# Nanobody substitutions at the surface of an iron-only hydrogenase system regulator

The target is the iron-only hydrogenase system regulator from Thermotogae, possibly a single domain of it.

Target sequence: MENFYSINIVVGKRSESYDKVNEILHNFSKYIKLRVGYPIEEEDSAVIFILFKGNNDILGSFTGKLGQIKYVKVKSMLIKKEG

Starting nanobody, numbered sequentially along the chain: QVQLQESGGGSVQAGGSLRLSCVASGSISGIKAMDWYRQAPGKQRELVAGIFSSGDTLYGDFVKGRFTISRDNAKNTVYLQMDSLKPEDTAVYYCAAESRKGYYSIELYWGHGTQVTVSS

Modelled complex:
């Protein structure tokens, strides 16, 4: 059972954390249906919006791995069930 | 409360193959995914492969089809078949178990690691 989730990622100190965030986004790329990023250069940060399709365990792995990165905050919301 | 034991590491010539195993024991009913990570000297630890309870798999970009993750649920064992090995694959390989801690979080349990050395 796969669902759609919206995921908001705040990347603080992006000069230090962005490479690891980018690695995780790449590893999960087959579950990411839309990705939009907005840099906040005056704060050395960024926000990333993601439309994610996967089951609850895959979502938990994605958000959990992102949340372990220093200066990174992640929130997700179920927006649509498939079935 | 989850214990992980890796095996199957060793030395091999470039182009060779190795099969890593990781046996999980303890409170394993909550495990939702099993992963392999690696760490070479002077580098950060990176995801090699993961396999979920659903059977879904994912791989690090550097794998490029050379490695295959699989599992045997009867033995609580996950495997990493590594083919076409290159010297840059030399690293300590770690098994990890992903357990659900909350609705949106996981707890990772780690094995002790097994050394893989690929000589040219």
């Amino acid at each position: 059972m796969e669902n759609f989730y919206s995921i908001n990622i705040v990347v603080g100190k992006r000069s230090e954390s962005y490479d690891k965030v980018n690695e995780i986004l790449h590893n999960f790329s087959k579950y990411i249906k839309l990705r939009v990023g907005y840099p906040i250069e005056e704060e050395d940060s960024a926000v990333i919006f993601i439309l994610f399709k996967g089951n609850n365990d895959i979502l938990g792995s994605f958000t959990g791995k992102l949340g372990q990165i220093k200066y990174v905050k992640v929130k997700s919301m179920l927006i649509k069930k498939e079935g | 409360q989850v214990q992980l034991q890796e095996s199957g590491g060793g030395s091999v010539q470039a182009g060779g193959s190795l099969r890593l195993s990781c046996v999980a024991s303890g409170s394993i009913s909550g495990i939702k995914a099993m992963d392999w990570y690696r760490q070479a000297p002077g580098k950060q630890r990176e995801l090699v492969a993961g396999i979920f309870s659903s059977g879904d798999t994912l791989y690090g970009d550097f794998v490029k089809g050379r490695f295959t993750i699989s599992r045997d649920n009867a033995k609580n064992t996950v495997y990493l078949q590594m083919d076409s090995l290159k010297p840059e694959d030399t690293a300590v390989y770690y098994c990890a178990a992903e357990s659900r801690k909350g609705y949106y979080s996981i707890e990772l349990y780690w094995g002790h690691g097994t050394q893989v050395t690929v000589s040219s």

All structures and effects described here come from computation, and none has been measured experimentally.

## 1. E98D, R100K and Y104W

Together, the CDR3 substitutions E98D, R100K and Y104W are computed to be highly unfavorable. In the starting design, which is the first reference, E98 forms a salt bridge with target K65 and a hydrogen bond with target S61. Binder R100 bonds to the backbone of target N56, while Y104 is peripheral. The variant cannot be placed reliably, so the cause is uncertain.

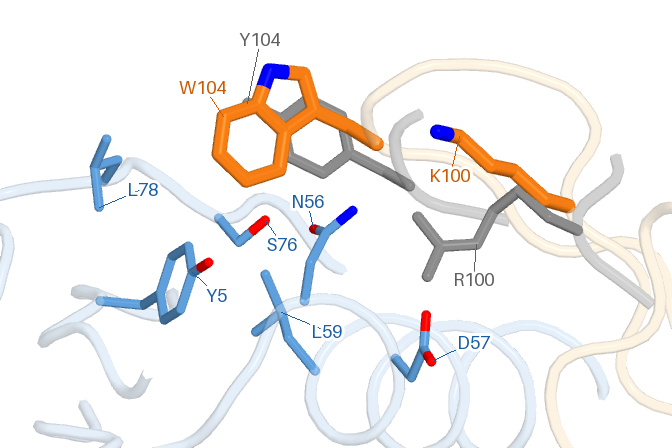
Y104W and R100K near target N56, D57 and S76, with old side chains gray, new ones orange and target residues blue. Here and below, any dashes link polar atoms that lie close in one sampled model; the description keeps to bonds found in a majority of the models.

## 2. F52Y, D56E, T57I and Y104S

With F52Y, D56E and T57I in CDR2 and Y104S in CDR3, predicted binding is greatly reduced. Binder F52 rests against target D57, I58 and S61; tyrosine adds a hydrogen bond to S61 but leaves D57. The backbone bonds from binder residues 57 and 45 to target K30 and K20, respectively, disappear, and these losses may outweigh the gain.

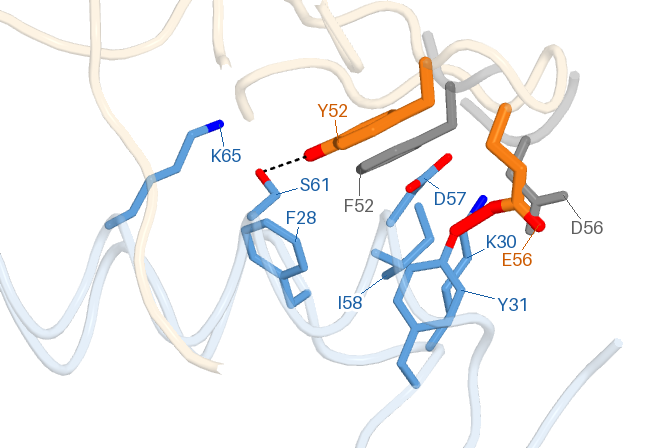
F52Y and D56E beside target Y31, D57, I58 and S61.

## 3. L58I

The single CDR2 substitution L58I is predicted to be helpful, and the variant becomes the reference. Both side chains lie against target F28, so the contacts do not explain the improvement. Isoleucine branches closer to the backbone and may fit this aromatic surface better.

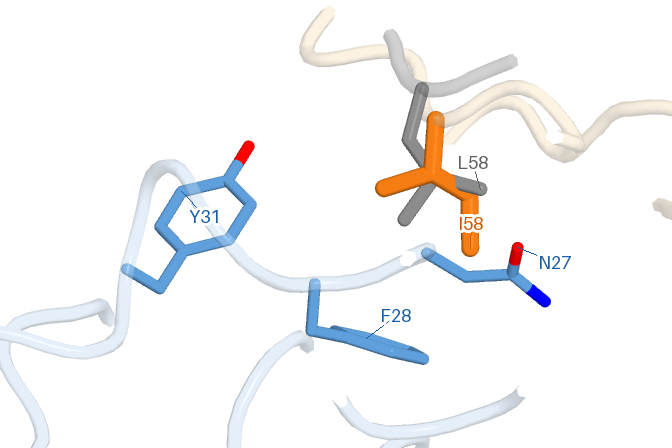
L58I with target N27, F28 and Y31.

## 4. F52K

Predicted binding is much weaker with F52K alone, and no dependable pose emerges. The phenylalanine ring covers target D57, I58 and S61. Although lysine could in principle pair with that aspartate, the site appears to need a broad ring more than a flexible, charged chain.

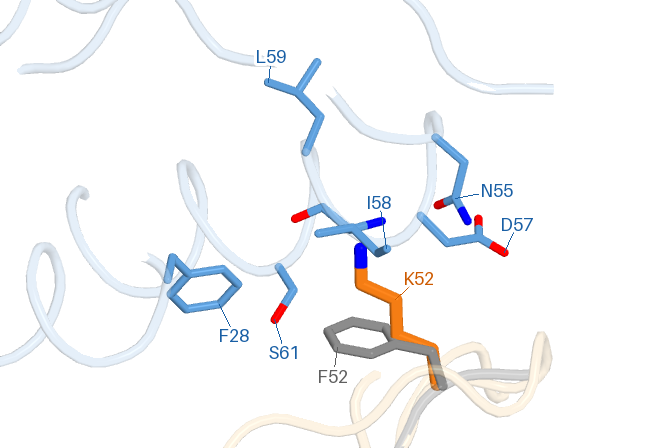
F52K laid onto the earlier design's pose, near target D57, I58 and S61.

## 5. I58L, I106F and L108D

Combining I58L with I106F and L108D in CDR3 is predicted to be very harmful. Binder I106 sits over target G64, whereas phenylalanine lies toward target D57 and G60. Binder D108 gains a hydrogen bond to target Q68, but F52 loses touch with target D57. Undoing round 3 probably accounts for part of the decline.

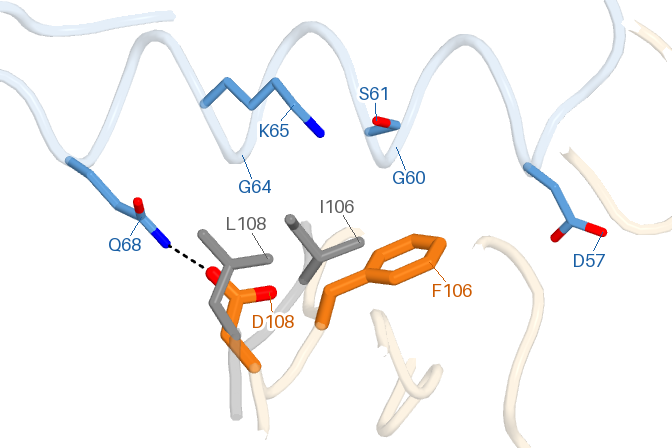
I106F and L108D along target D57, G60, G64 and Q68.

## 6. S54D, S99T and I106L

S54D in CDR2, with S99T and I106L in CDR3, leaves predicted binding essentially unchanged, and the reference stands. Binder D54 hydrogen-bonds to target N55. Binder L106 covers target G64 and K65, and its backbone bonds to target Q68. Lost packing by binder F52 and D56 may offset these gains.

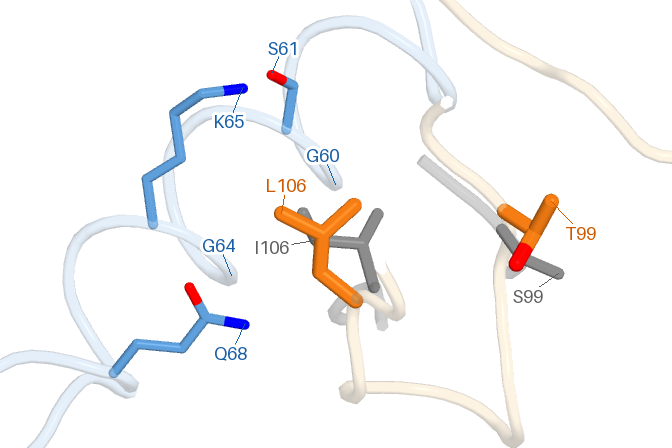
I106L and S99T with target G64, K65 and Q68.

## 7. E98Y

On its own, E98Y is computed to be strongly unfavorable. Glutamate engages both target S61 and K65, whereas the tyrosine variant has no credible placement. A bulky, neutral ring cannot form the salt bridge, which suggests that charge, size or both matter here.

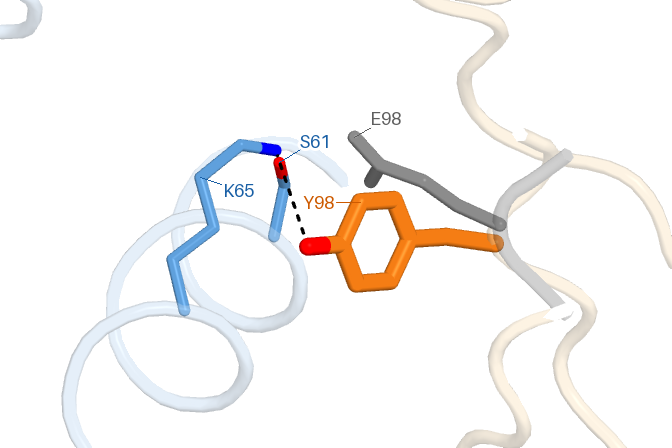
E98Y beside target S61 and K65.

## 8. K32A, F52W, T57N and L108F

K32A in CDR1, together with F52W, T57N and L108F, is predicted to be harmless but brings no clear gain, so none is kept. Binder W52 preserves the phenylalanine's contacts, reaches target F28 and bonds to the backbone of target D57. Binder A32 and N57 retain their predecessors' contacts, while F108 spreads over target G64, K65 and Q68. A larger ring at position 52 thus seems tolerable in this combination.

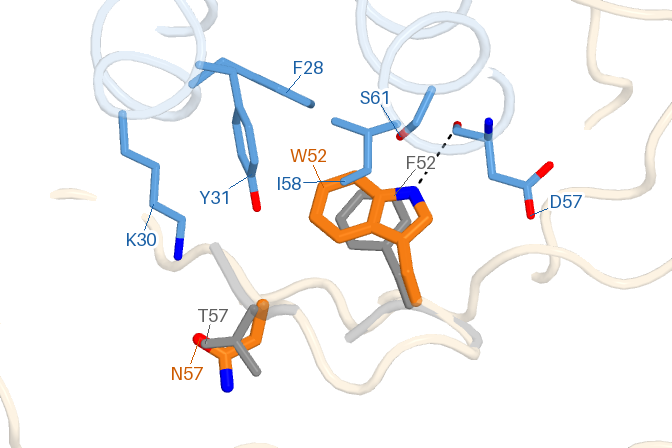
F52W and T57N among target F28, K30, D57 and S61.

## 9. S54E, E98N, Y104R and I106F

Predicted binding falls sharply with S54E, E98N, Y104R and I106F. Binder N98 still touches target S61 but loses both the hydrogen bond and the salt bridge to target K65. Binder E54 bonds to target N55 while bringing its negative charge close to target D57, and F106 again lies away from target G64. Any of these could contribute.

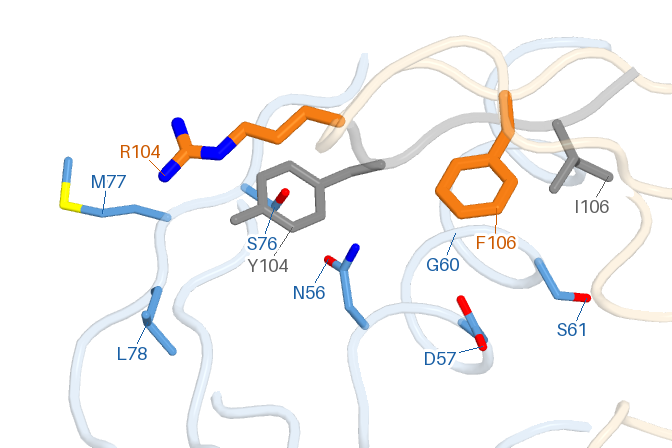
Y104R and I106F with target D57, G60, S76 and L78.

## 10. G30S, S53R, S99T and I106L

With G30S in CDR1, S53R in CDR2, S99T and I106L, predicted binding is improved, and all four enter the reference. Binder R53 forms a salt bridge with target D57, where serine had no lasting contact. Binder L106 repeats its round 6 interactions, while S30 and T99 stay clear of the target. Since S99T and I106L also appeared in that neutral round, arginine is a plausible contributor, though it is not tested alone.

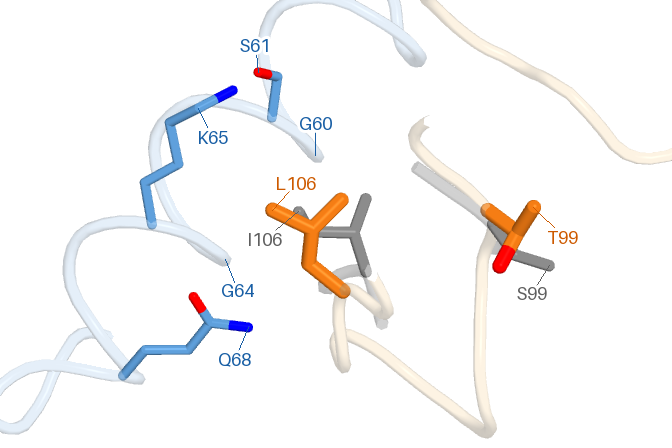
I106L and S99T near target S61, G64, K65 and Q68.

## 11. R53S, I58L and L106P

The set R53S, I58L and L106P is computed to be very unfavorable. Serine gives up the salt bridge to target D57, and leucine reverses round 3. Proline stays over target G64 but loses target K65 and the backbone bond to target Q68, as might be expected of a residue with no amide hydrogen.

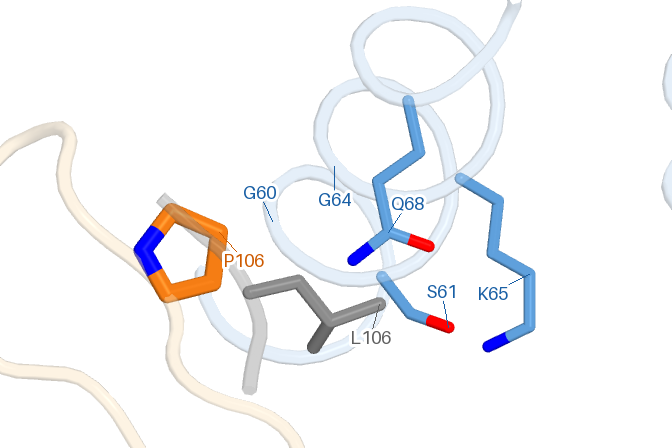
L106P facing target G64, K65 and Q68.

## 12. F52V, T57L, I58D and E98Y

Predicted binding is far weaker after F52V, T57L, I58D and E98Y, and the binder's position becomes uncertain. Valine removes the ring over target S61, and aspartate puts a charge where isoleucine met target F28. E98Y was already damaging alone, so little can be concluded about the others.

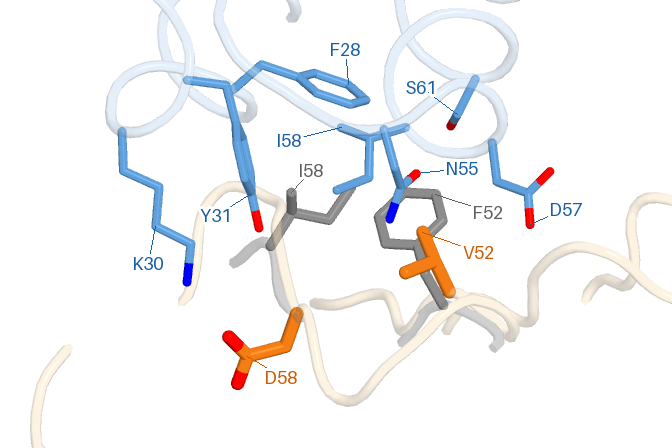
F52V and I58D laid onto the earlier design's pose, near target F28, I58 and S61.

## 13. D56E, R100H and L106V

D56E, R100H and L106V together are predicted to be harmful. Binder E56 gains a salt bridge to target K30 but remains near the like-charged target E2, and H100 settles against target D57 and G60. The shorter V106 no longer reaches target K65, and binder S54 loses its bond to target N55. These losses perhaps matter more than the new ion pair.

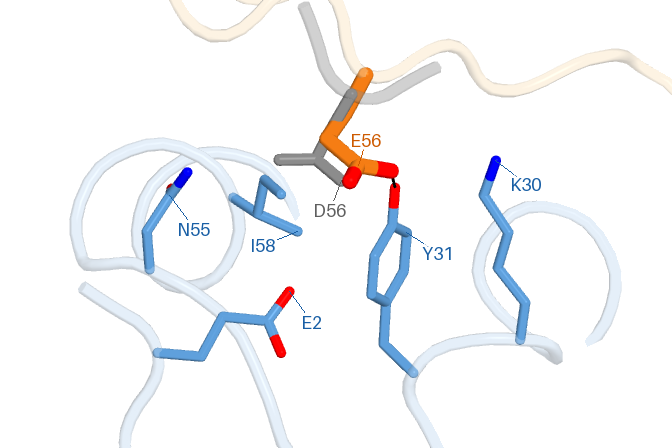
D56E among target E2, K30 and Y31.

## 14. R53I, D56T, T57S and Y104L

R53I, D56T, T57S and Y104L reduce predicted binding severely. The salt bridge from binder position 53 to target D57 is lost, as are the backbone bonds from position 57 to target K30 and Y31. The nanobody shifts, and framework R45 releases target K20. New hydrogen bonds, including one from binder T56 to target N55, apparently do not compensate.

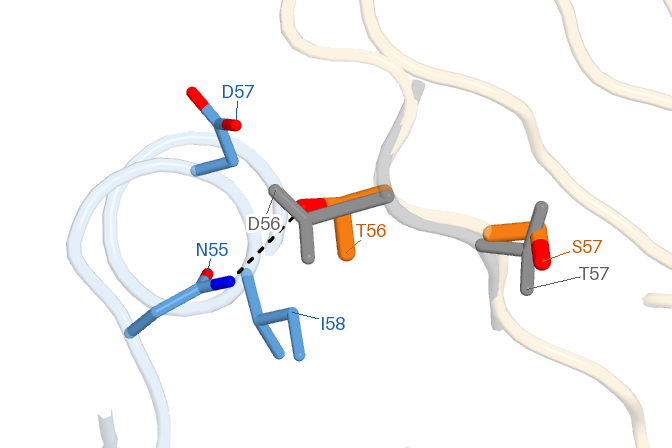
D56T and T57S near target N55, D57 and I58, with the old binder laid onto the new pose.

## 15. L106M

Predicted binding is about the same with L106M, and leucine is retained. Methionine still covers target G64 and K65, although the backbone bond to target Q68 is absent. Nonpolar coverage of this stretch of helix may therefore matter more than that bond.

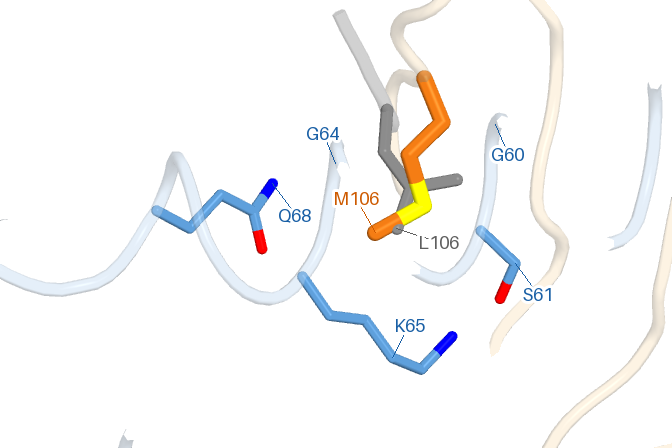
L106M against target G64, K65 and Q68.

## 16. D35E, R53Q, Y104T and L106P

D35E in CDR1, combined with R53Q, Y104T and L106P, is computed to be unfavorable. Binder E35 keeps the aspartate's salt bridge to target K65, but the neutral Q53 only grazes target D57. Binder P106 again loses target K65 and Q68, so the likely costs resemble those of round 11.

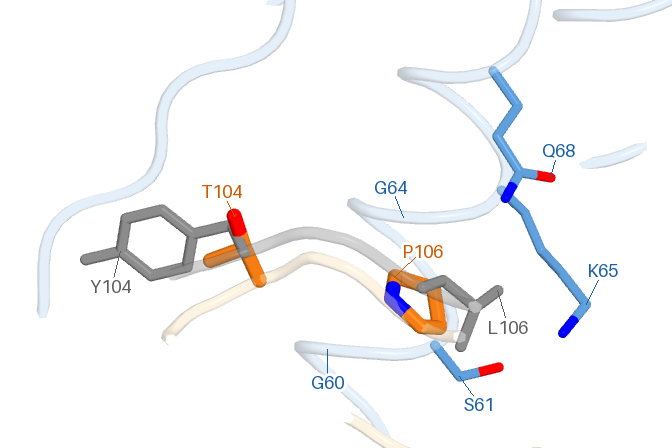
L106P and Y104T with target G64, K65 and Q68.

## 17. Y59W, Y103K and Y104D

Predicted binding is stronger with Y59W in CDR2 and Y103K and Y104D in CDR3, and this variant becomes the reference. Where tyrosine only brushed target N27, binder W59 hydrogen-bonds to it through the backbone. Binder K103 and D104 make no persistent contact. Elsewhere, framework Y37 bonds to target K65, and binder R100 meets target G60 and the backbone of target D57. The benefit may be indirect and cannot be assigned to one substitution.

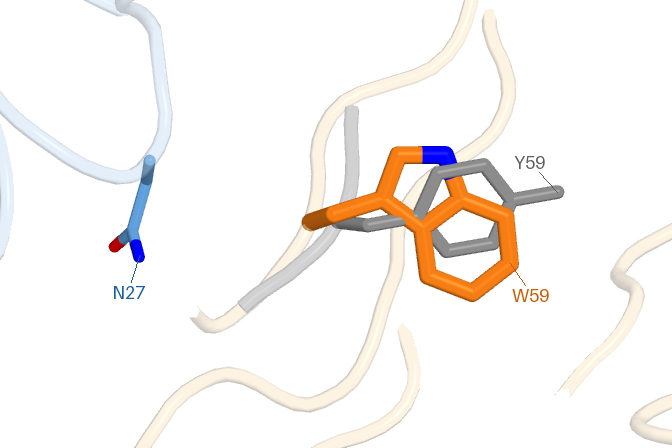
Y59W beside target N27.

## 18. I58V, E98Q and L106F

The combination I58V, E98Q and L106F is predicted to be highly harmful. Binder Q98 retains the hydrogen bond to target S61 but not the salt bridge to target K65, consistent with a need for charge. The smaller V58 keeps target F28 but loses target Y31, and F106 trades target G64, K65 and Q68 for S61.

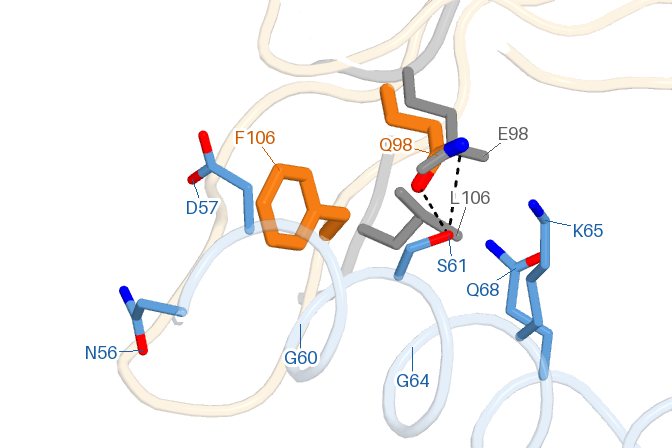
L106F and E98Q around target S61, G64, K65 and Q68.

## 19. D35E, T57I and L108F

With D35E, T57I and L108F, predicted binding is markedly reduced. Isoleucine lacks threonine's hydroxyl, and the hydrogen bond to target K30 disappears. Binder E35 keeps its salt bridge to target K65 and F108 leans on the same lysine, but binder Y37 loses its bond there. Crowding around that lysine is one possible explanation.

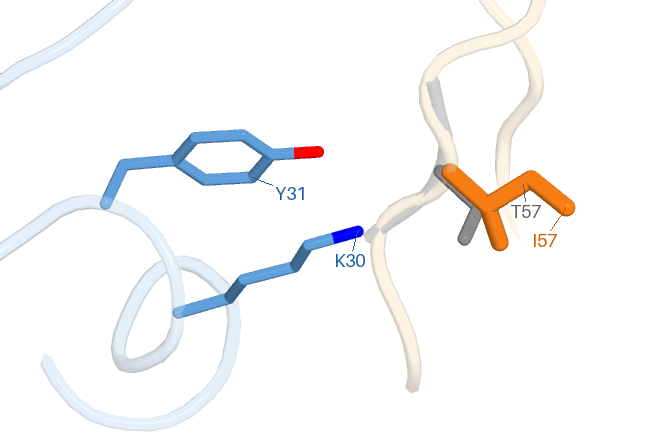
T57I next to target K30 and Y31.

## What the predictions favor

The best design is the round 17 variant, carrying G30S, S53R, L58I, Y59W, S99T, Y103K, Y104D and I106L. Its interface is modelled with confidence, and its predicted binding is much stronger than that of the starting design.

Final sequence: QVQLQESGGGSVQAGGSLRLSCVASGSISSIKAMDWYRQAPGKQRELVAGIFRSGDTIWGDFVKGRFTISRDNAKNTVYLQMDSLKPEDTAVYYCAAETRKGKDSLELYWGHGTQVTVSS

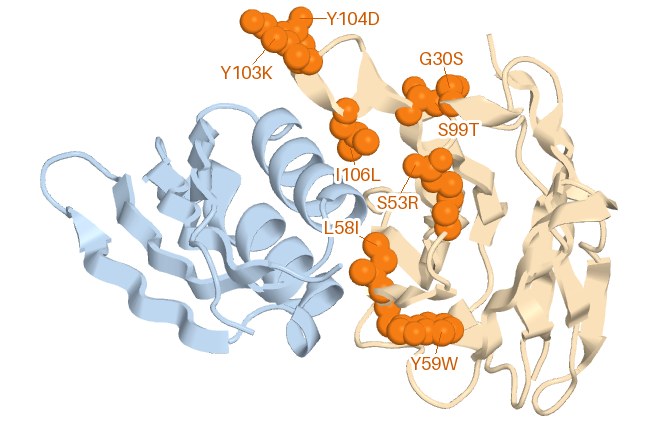
The final complex, with the target pale blue, the binder pale orange and side chains that differ from the start as orange spheres.

The predictions favor complementary charges along the target helix bearing D57 and K65: binder R53 for the former, and binder D35 and E98 for the latter, supported by Y37. Every variant replacing E98 fares far worse, even with aspartate or glutamine, although only tyrosine is tested alone.

Nonpolar contacts are best made by phenylalanine, or possibly tryptophan, at binder position 52, isoleucine at 58 against target F28 and Y31, and leucine or methionine at 106 over target G64 and K65. A small polar residue at binder position 57 appears to suit target K30, while the backbone of binder W59 engages target N27.

The clearest substitutions to avoid are F52K and E98Y. On evidence from combinations only, the predictions also disfavor removing R53, lengthening D35, and placing phenylalanine or proline at binder position 106. Additional contacts alone do not ensure stronger predicted binding.